The target is a Crp/Fnr family transcriptional regulator from an Anaerolineae bacterium, possibly a single domain of the full protein. The binding site is largely helical, with nonpolar and aromatic side chains flanked by polar and acidic ones. The starting binder is a 71-residue minibinder of two helices joined by a short loop. All structures and changes in binding described here are computed, not measured.

Target sequence: MTMSTIEKVLFLKTVPLFEQLHSEELVGVAQIAHQVLIRANQTFVEQGDRSEALFIIVAGEANAVIKHVGQVSRVGPKSTIGDIAIVSDGPHSSSYVSTTDITALKIDYDDFWALMNEQPKISFGIIKVLVHHLNVVIEKLQMQQPSRRGLTNMPLDIWNALEQLS

Starting binder sequence: DDSYEAYLLEAMREYVEAFAYYLVVRSFVERLNASEELYELLEEAEERLEQARERFREVLEEAREEEEREQ

Folding the sequences together gives this model.
């Protein structure tokens, strides 16, 4: 069943990425969000591929998987996939594999940037949430080594990683 | 021992947060028809990042020296 604009707005209000947005701004997001169906057991985001769209899960579940690490989380309704790639302008850091049929809202990045150019106040709300999400991702990557020795191993790994990116 | 560990982890967290903030704001500045307001955020992000980077570098260096003395 296809969601109406109103149904999309009501759903998008519950999505953390958009928590700083007012209802009138969410109408703009709803208008560029297209409903898609993803069949179970599909890799619909591939680690290393350049991302061109956000996916926001309305119903269903997927696993996030990183090569050489394995399954790192499970995602479901209200989860946003591809938000970090907005910032990096680069490849996805994880693959996502559906475990059920998924109903999602898909937002092309070009349309998202155009919306924020038309309504700049949207960008400030998005910046706040993306900063938080990026922090969490960075910290998770380093916490995979909790049993390593020495007080400075994890902090040094983080220092080296961030200096390489800058 | 407790003091340098606490300072080290705090400095690390501050650098990570400042770095994330800088990356996000920079990306938006590069992709939008940036307003004066957004450029002010970028300047703020750059200053915060530099301060957090210098603090983390200093505390990390002190922590490594402390570990060497304890061995």
């Amino acid at each position: 069943m296809t969601m109406s604009t109103i149904e999309k707005v009501l759903f998008l209000k519950t999505v953390p990425l958009f928590e700083q947005l007012h209802s009138e701004e969410l109408v703009g997001v709803a208008q560029i969000a297209h409903q898609v169906l993803i069949r179970a057991n599909q890799t619909f985001v591939e680690q290393g591929d350049r991302s061109e769209a956000l996916f926001i899960i309305v119903a269903g579940e997927a696993n996030a998987v990183i090569k050489h690490v394995g399954q790192v989380s499970r995602v479901g309704p209200k989860s946003t996939i591809g938000d970090i790639a907005i910032v990096s302008d680069g490849p996805h850091s994880s693959s996502y594999v559906s475990t059920t049929d998924i109903t999602a809202l898909k937002i092309d990045y070009d349309d998202f940037w155009a919306l924020m150019n038309e309504q700049p106040k949207i960008s400030f709300g998005i910046i706040k949430v993306l900063v938080h999400h990026l922090n969490v991702v960075i910290e998770k990557l380093q916490m995979q080594q909790p049993s390593r020795r020495g007080l400075t191993n994890m902090p040094l790994d983080i220092w080296n990683a961030l200096e390489q990116l800058s | 021992d407790d003091s340098y560990e606490a300072y080290l982890l705090e400095a690390m967290r501050e650098y990570v947060e400042a770095f994330a903030y800088y990356l996000v704001v920079r990306s938006f500045v590069e992709r939008l028809n940036a307003s004066e307001e957004l450029y002010e955020l970028l300047e703020e992000a750059e200053e915060r990042l530099e301060q957090a980077r210098e603090r983390f570098r200093e505390v990390l260096e002190e922590a490594r020296e402390e570990e060497e003395r304890e061995q």

Each variant is made from, and compared with, the parent sequence, meaning the best design so far. Replacements always refer to the binder.

Introduced into the binder, F19L+R53Y gives a predicted affinity that is conserved. In the first helix, F19 lies against target L162, L165 and S166, whereas leucine meets I158. In the second, tyrosine gives up the salt bridge from R53 to target E163 and only grazes W159. Neither original side chain appears essential, and the parent sequence stands.

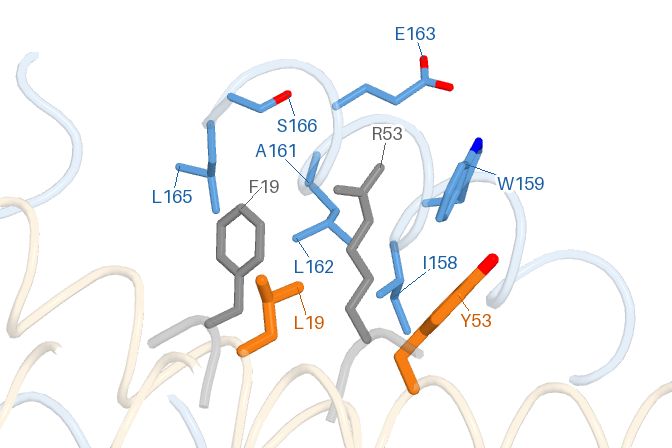
F19L+R53Y near target I158, W159, L162 and E163, with old side chains in gray, new ones in orange and target residues in blue. Throughout, dashed lines are the polar contacts of just the one model drawn; the text goes by what most predictions agree on, which may be fewer bonds.

The M12A+F56Y variant is predicted to leave the binder better able to bind the target. Alanine in the first helix loses methionine's contact with target M154 and scarcely reaches P155, while Y56 in the second retains phenylalanine's contact with P155. Binder Y15 now also meets P155, and F19 exchanges target L165 for W159. The helices may settle differently here, although neither replacement can be credited alone. Both are carried forward.

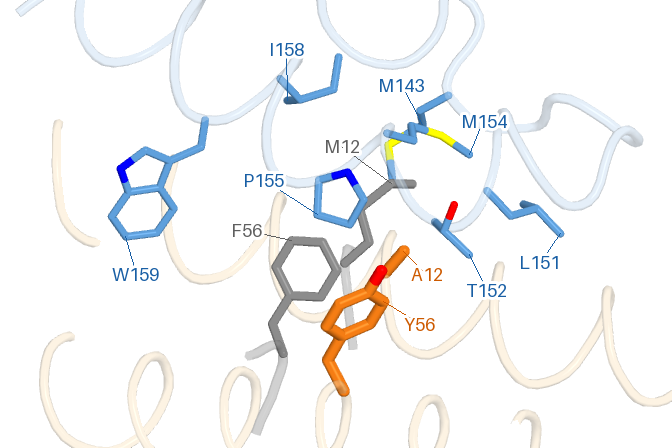
M12A+F56Y near target M154, P155 and W159.

Introducing L9V+A20D sharply decreases the predicted affinity, and no reliable complex emerges. In the parent sequence, these first-helix residues touch nonpolar target side chains: L9 meets L151 and M154, and A20 meets L134. Burying aspartate against leucine is a plausible cost, but the shorter valine could also contribute. The pair is discarded.

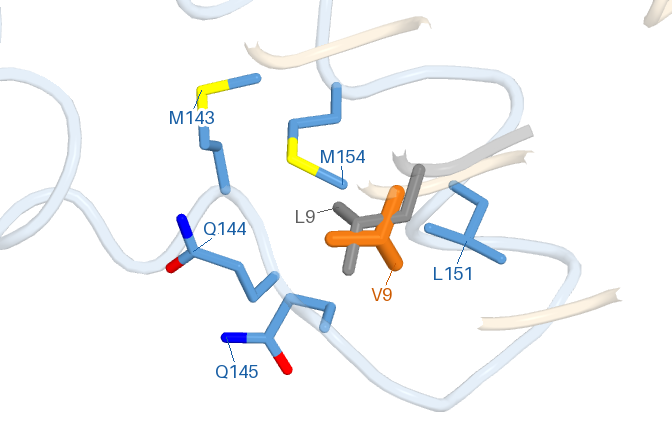
L9V near target M143, L151 and M154, with the variant laid onto the earlier design's pose.

A12L+L32I leaves the modelled hold on the target about as it was. Leucine at position 12 reaches target Q142, M154 and P155, and isoleucine in the binder's loop keeps the contacts of L32 with W113, M116 and N117. Binder E17 loses touch with target N135. The added contact at position 12 brings no evident net gain, and the parent sequence is retained.

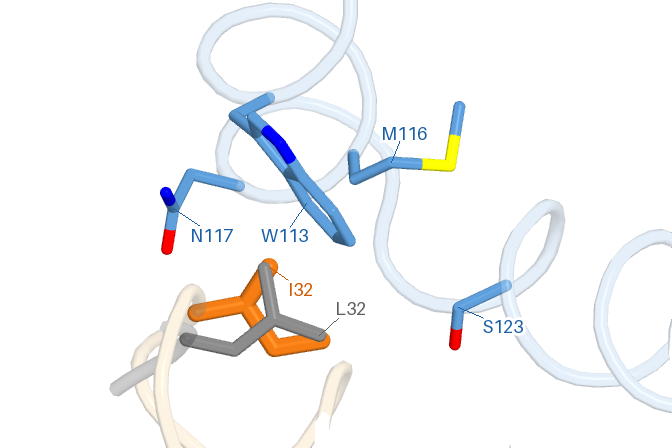
L32I beside target W113, M116 and N117.

If F19E+R31L is tested, it should come out far behind the parent sequence, as its placement on the target is uncertain. Glutamate puts a charge where F19 meets target W159 and L162. At the end of the first helix, leucine can preserve neither the salt bridge from R31 to target D89 nor its hydrogen bond to the I86 backbone. Either change could be responsible, and neither is kept.

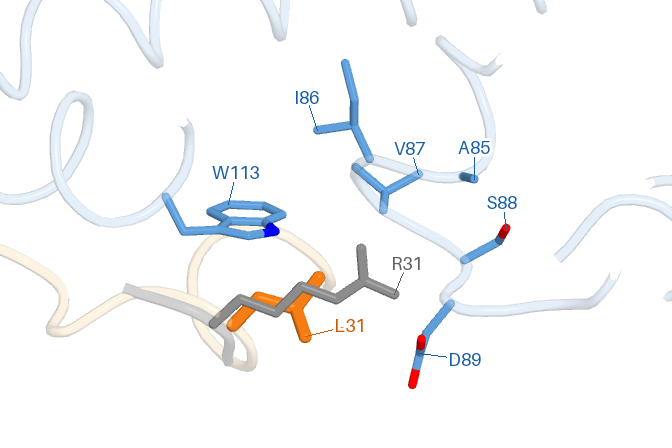
R31L near target I86, D89 and W113.

With F28R+L32N, the computed affinity is severely compromised and the binding mode is unresolved. Binder F28, late in the first helix, fills a pocket formed by target I86, W113, M116, S123, I126, I127 and L130, and L32 covers the adjoining surface. Charged and polar groups probably suit this largely hydrophobic region poorly, and the variant is dropped.

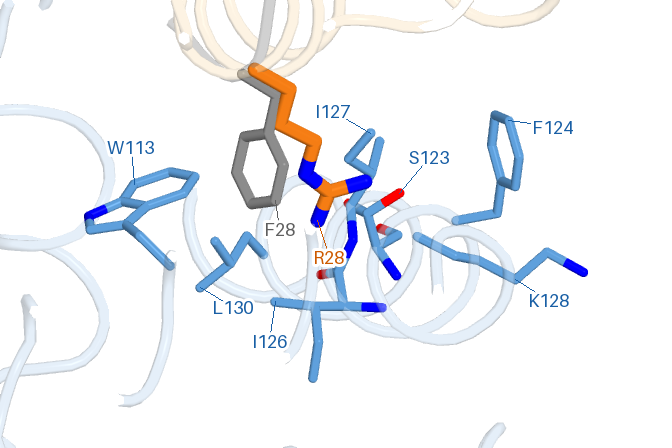
F28R among target W113, I126, I127 and L130, with the variant laid onto the earlier design's pose.

The R31H variant is expected to be less able to bind the target. Histidine stays against target W113 but loses arginine's salt bridge to D89 and hydrogen bond to the I86 backbone. Binder S27 gains a hydrogen bond to that backbone, while E17 loses contact with target N135. The shorter, mostly neutral side chain apparently falls short in this parent sequence, which keeps R31.

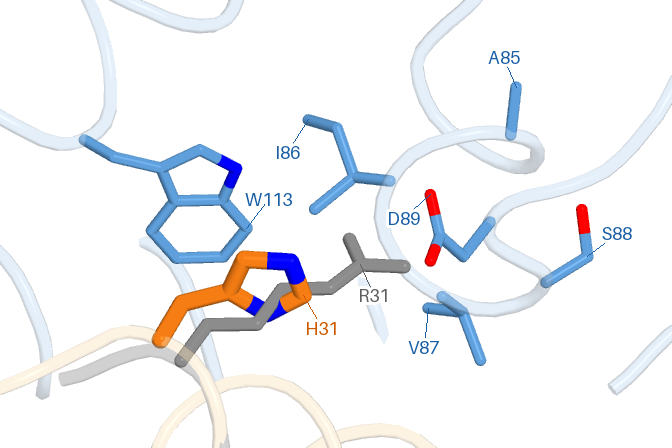
R31H near target I86, D89 and W113.

Introducing R26Q+F28L greatly lowers the predicted affinity and yields no dependable binding geometry. R26, in the first helix, has no persistent target contact in the parent sequence, so the loss of the F28 ring is the likelier cause. Leucine is hydrophobic but may be too small to fill the pocket between target W113 and I127. Neither replacement is adopted.

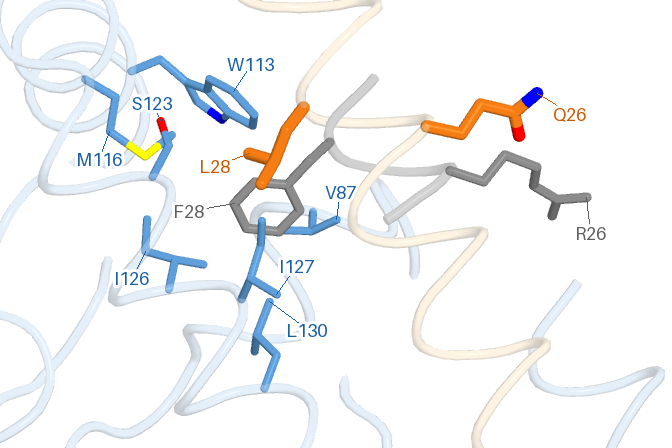
R26Q+F28L near target V87, W113, I127 and L130.

E17R+R31H leaves the predicted grip on the target essentially unchanged. Binder E17, in the first helix, sits close to the like charge of target E139; arginine forms a salt bridge there and still touches N135. H31 again retains only its contact with target W113. Since R31H alone is unfavorable in this parent sequence, the new charge pair probably offsets that loss. The parent sequence remains in place.

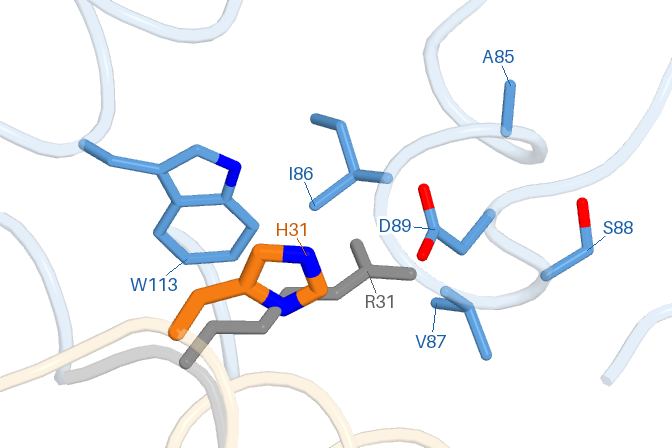
R31H beside target I86, D89 and W113.

If tested, L32Q+N33G should fall well behind the parent sequence, and it takes up no well-defined position on the target. Glutamine places a polar amide where L32 meets target W113, M116 and N117. Glycine could still make the backbone hydrogen bond from N33 to target N117, but may leave the loop too flexible. The two effects cannot be separated, and both replacements are set aside.

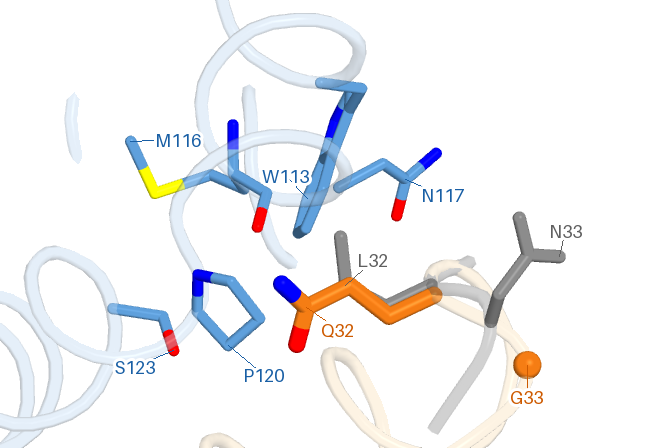
L32Q+N33G near target W113, M116 and N117.

Introduced alone, L23R gives a predicted affinity that is improved. Leucine, midway along the first helix, makes only marginal contact with target V87 and L162, whereas arginine lies against W159. Its long, charged side chain plausibly suits an aromatic surface with acidic residues nearby. Further along the interface, binder L9 gains a backbone hydrogen bond to target Q142, R13 also meets Q142, and V16 reaches P155. L23R joins the parent sequence.

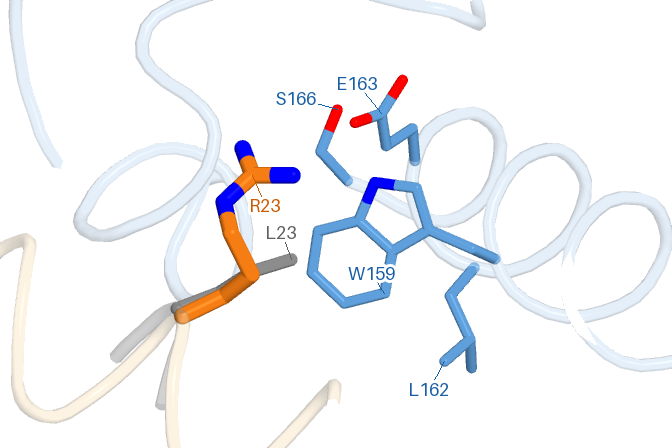
L23R near target W159, L162 and E163.

The N33P variant is predicted to be much less able to bind the target. Proline still touches target N117, but the loop's backbone hydrogen bond to that residue disappears. Proline lacks an amide hydrogen and restricts backbone geometry, either of which could explain the loss. N33 is retained.

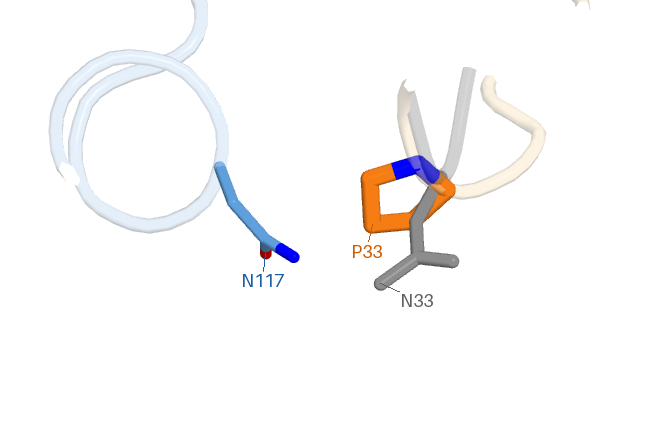
N33P beside target N117.

Introducing F19M leaves the computed affinity about the same. Methionine rests against target W159 just as phenylalanine does, suggesting that a flexible nonpolar chain can substitute for the ring. The parent sequence keeps F19.

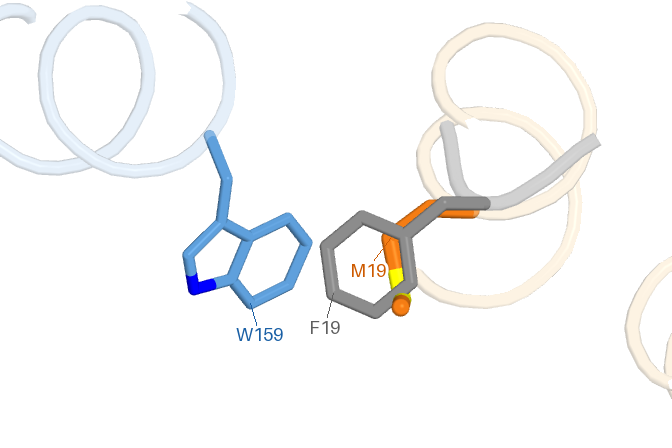
F19M beside target W159.

L32F makes the modelled hold on the target far looser, with no trustworthy arrangement of the two chains. Leucine fits against target W113, M116 and N117, and isoleucine has preserved those contacts. A rigid aromatic ring is probably too bulky for this space despite being hydrophobic, and it is not carried forward.

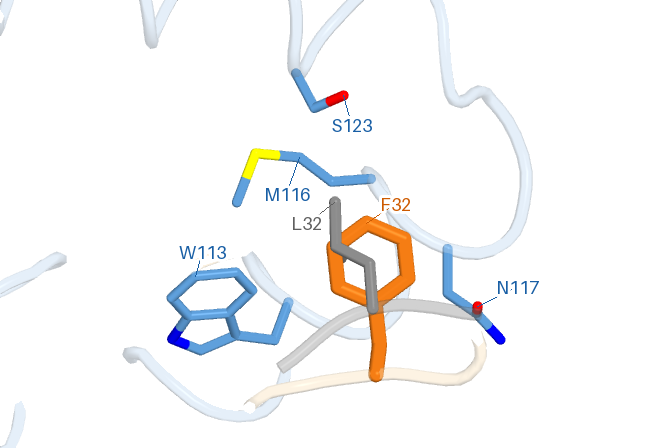
L32F near target W113, M116, N117 and S123.

If L32M is tested, it should come out level with the parent sequence. Methionine keeps leucine's contacts and extends to target P120 and S123, while binder R31 gains hydrogen bonds to the backbone of target I86 and V87. Flexibility may let methionine fit where phenylalanine does not. The extra contacts bring no clear advantage, so L32 stays.

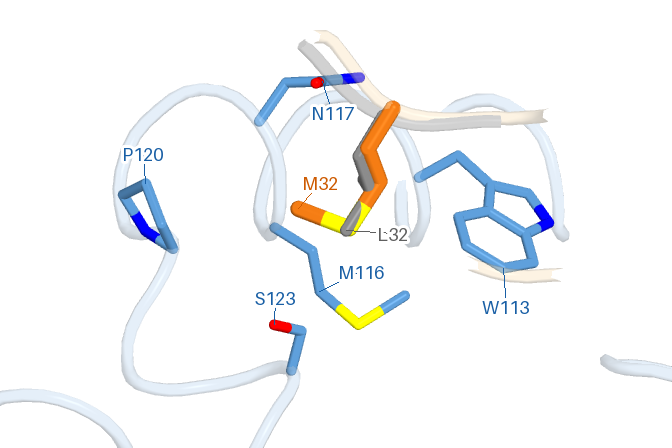
L32M among target W113, M116, N117, P120 and S123.

With N33P+R64E, the predicted affinity is heavily compromised. Position 64, in the second helix, makes no lasting target contact with either charge. Proline again removes the backbone hydrogen bond to target N117, and the bond from binder L9 to target Q142 is also lost. N33P alone is enough for a large decline, and the pair is rejected.

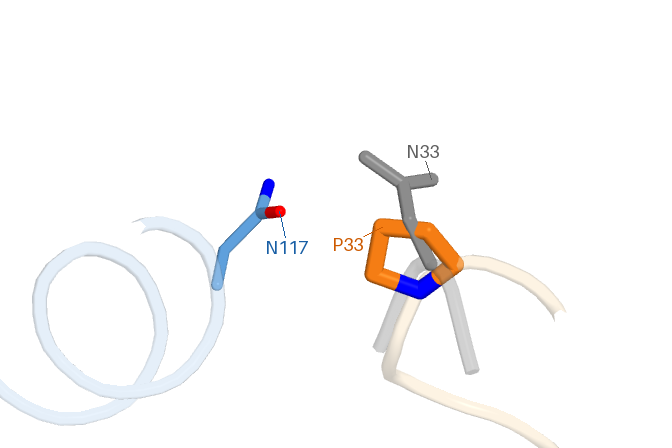
N33P next to target N117.

The E17V+L32I variant is expected to be far less able to bind the target. Valine keeps the contact of E17 with target N135 but not I138, while I32 preserves the loop contacts. Binder L9 and R13 disengage from target Q142 and F28 from I86, although V24 gains L130. Because L32I was tolerated alongside A12L in an earlier parent sequence, suspicion falls on valine, which favors helices less than glutamate does. That attribution is uncertain, and neither replacement is kept.

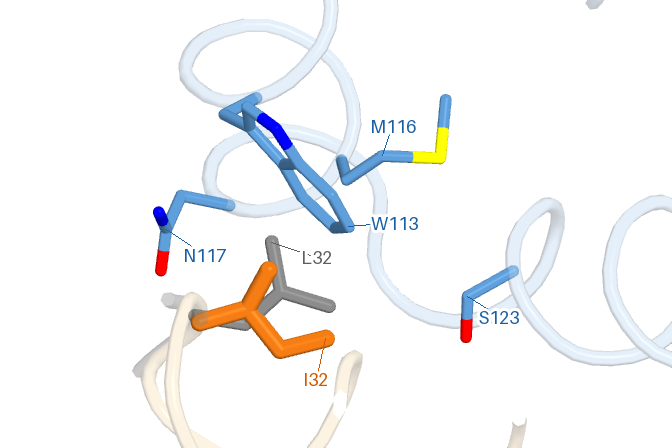
L32I next to target W113, M116 and N117.

Introducing L9F+R31H increases the predicted affinity. Phenylalanine keeps the backbone hydrogen bond to target Q142 and lies against that residue, giving up leucine's contact with L151. In this parent sequence R31 only touches target W113, so histidine has no salt bridge to forfeit and makes the same contact. Binder S27 gains a hydrogen bond to the target I86 backbone, and V24 reaches L130. This changed setting may explain why histidine is now accommodated, but neither replacement is isolated. Both are carried forward.

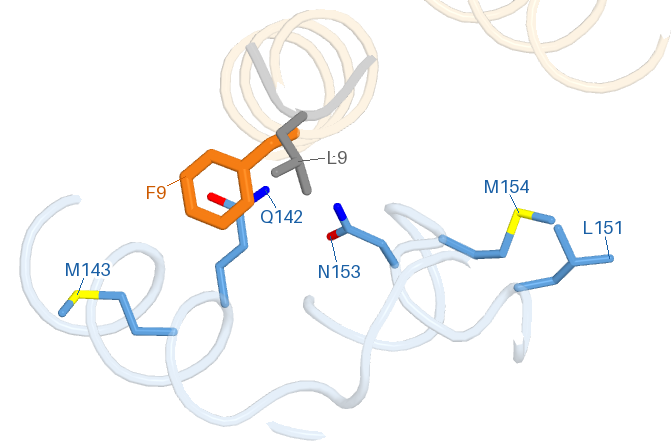
L9F near target Q142, M143 and L151.

V16M leaves the computed hold on the target much as it was. Methionine in the first helix retains valine's contacts with target I138, P155 and I158 and adds Q142. Binder R13 loses its hydrogen bond to Q142 and V24 its contact with target L130, so gains and losses may cancel. V16 is retained.

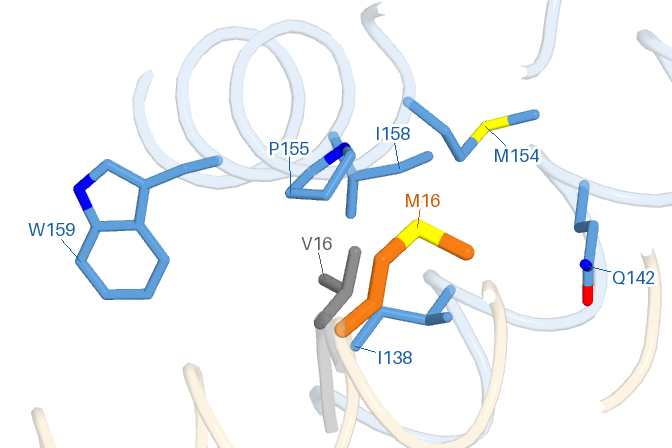
V16M among target I138, Q142, P155 and I158.

The best design overall carries L9F+M12A+L23R+R31H+F56Y. It is predicted to bind far better than the starting binder, through a confidently modelled interface.

Final binder sequence: DDSYEAYLFEAAREYVEAFAYYRVVRSFVEHLNASEELYELLEEAEERLEQARERYREVLEEAREEEEREQ

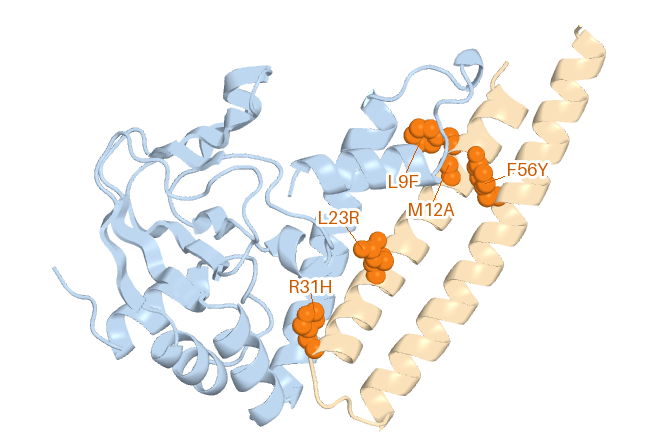
The whole final complex, with the target pale blue, the binder pale orange and side chains that differ from the start shown as orange spheres.

For this target, the predictions favor a long helix presenting a nonpolar face, followed by a closely fitted loop. Binder F28 fills the pocket around target W113, I127 and L130, with A20 and V24 covering nearby L134, V87 and V131. Position 32 suits leucine or methionine, with mixed evidence for isoleucine, and position 33 should preserve the backbone hydrogen bond to target N117. Arginine is favored at position 23, where in the final model it meets target W159 and forms salt bridges with D89 and E163. Binder R26 also pairs with D89, while the choice of arginine or histidine at position 31 appears to depend on the surrounding sequence.

Toward the other end, the favored combination sets binder F9 and R13 against target Q142, and A12 and Y56 against P155. Positions 16 and 19 accept more than one nonpolar side chain. The predictions argue most directly against phenylalanine at position 32 and proline at position 33. On evidence from paired replacements only, they also discourage smaller or charged residues at 28, polar residues at 32, acidic residues at 19 or 20, and valine at 17.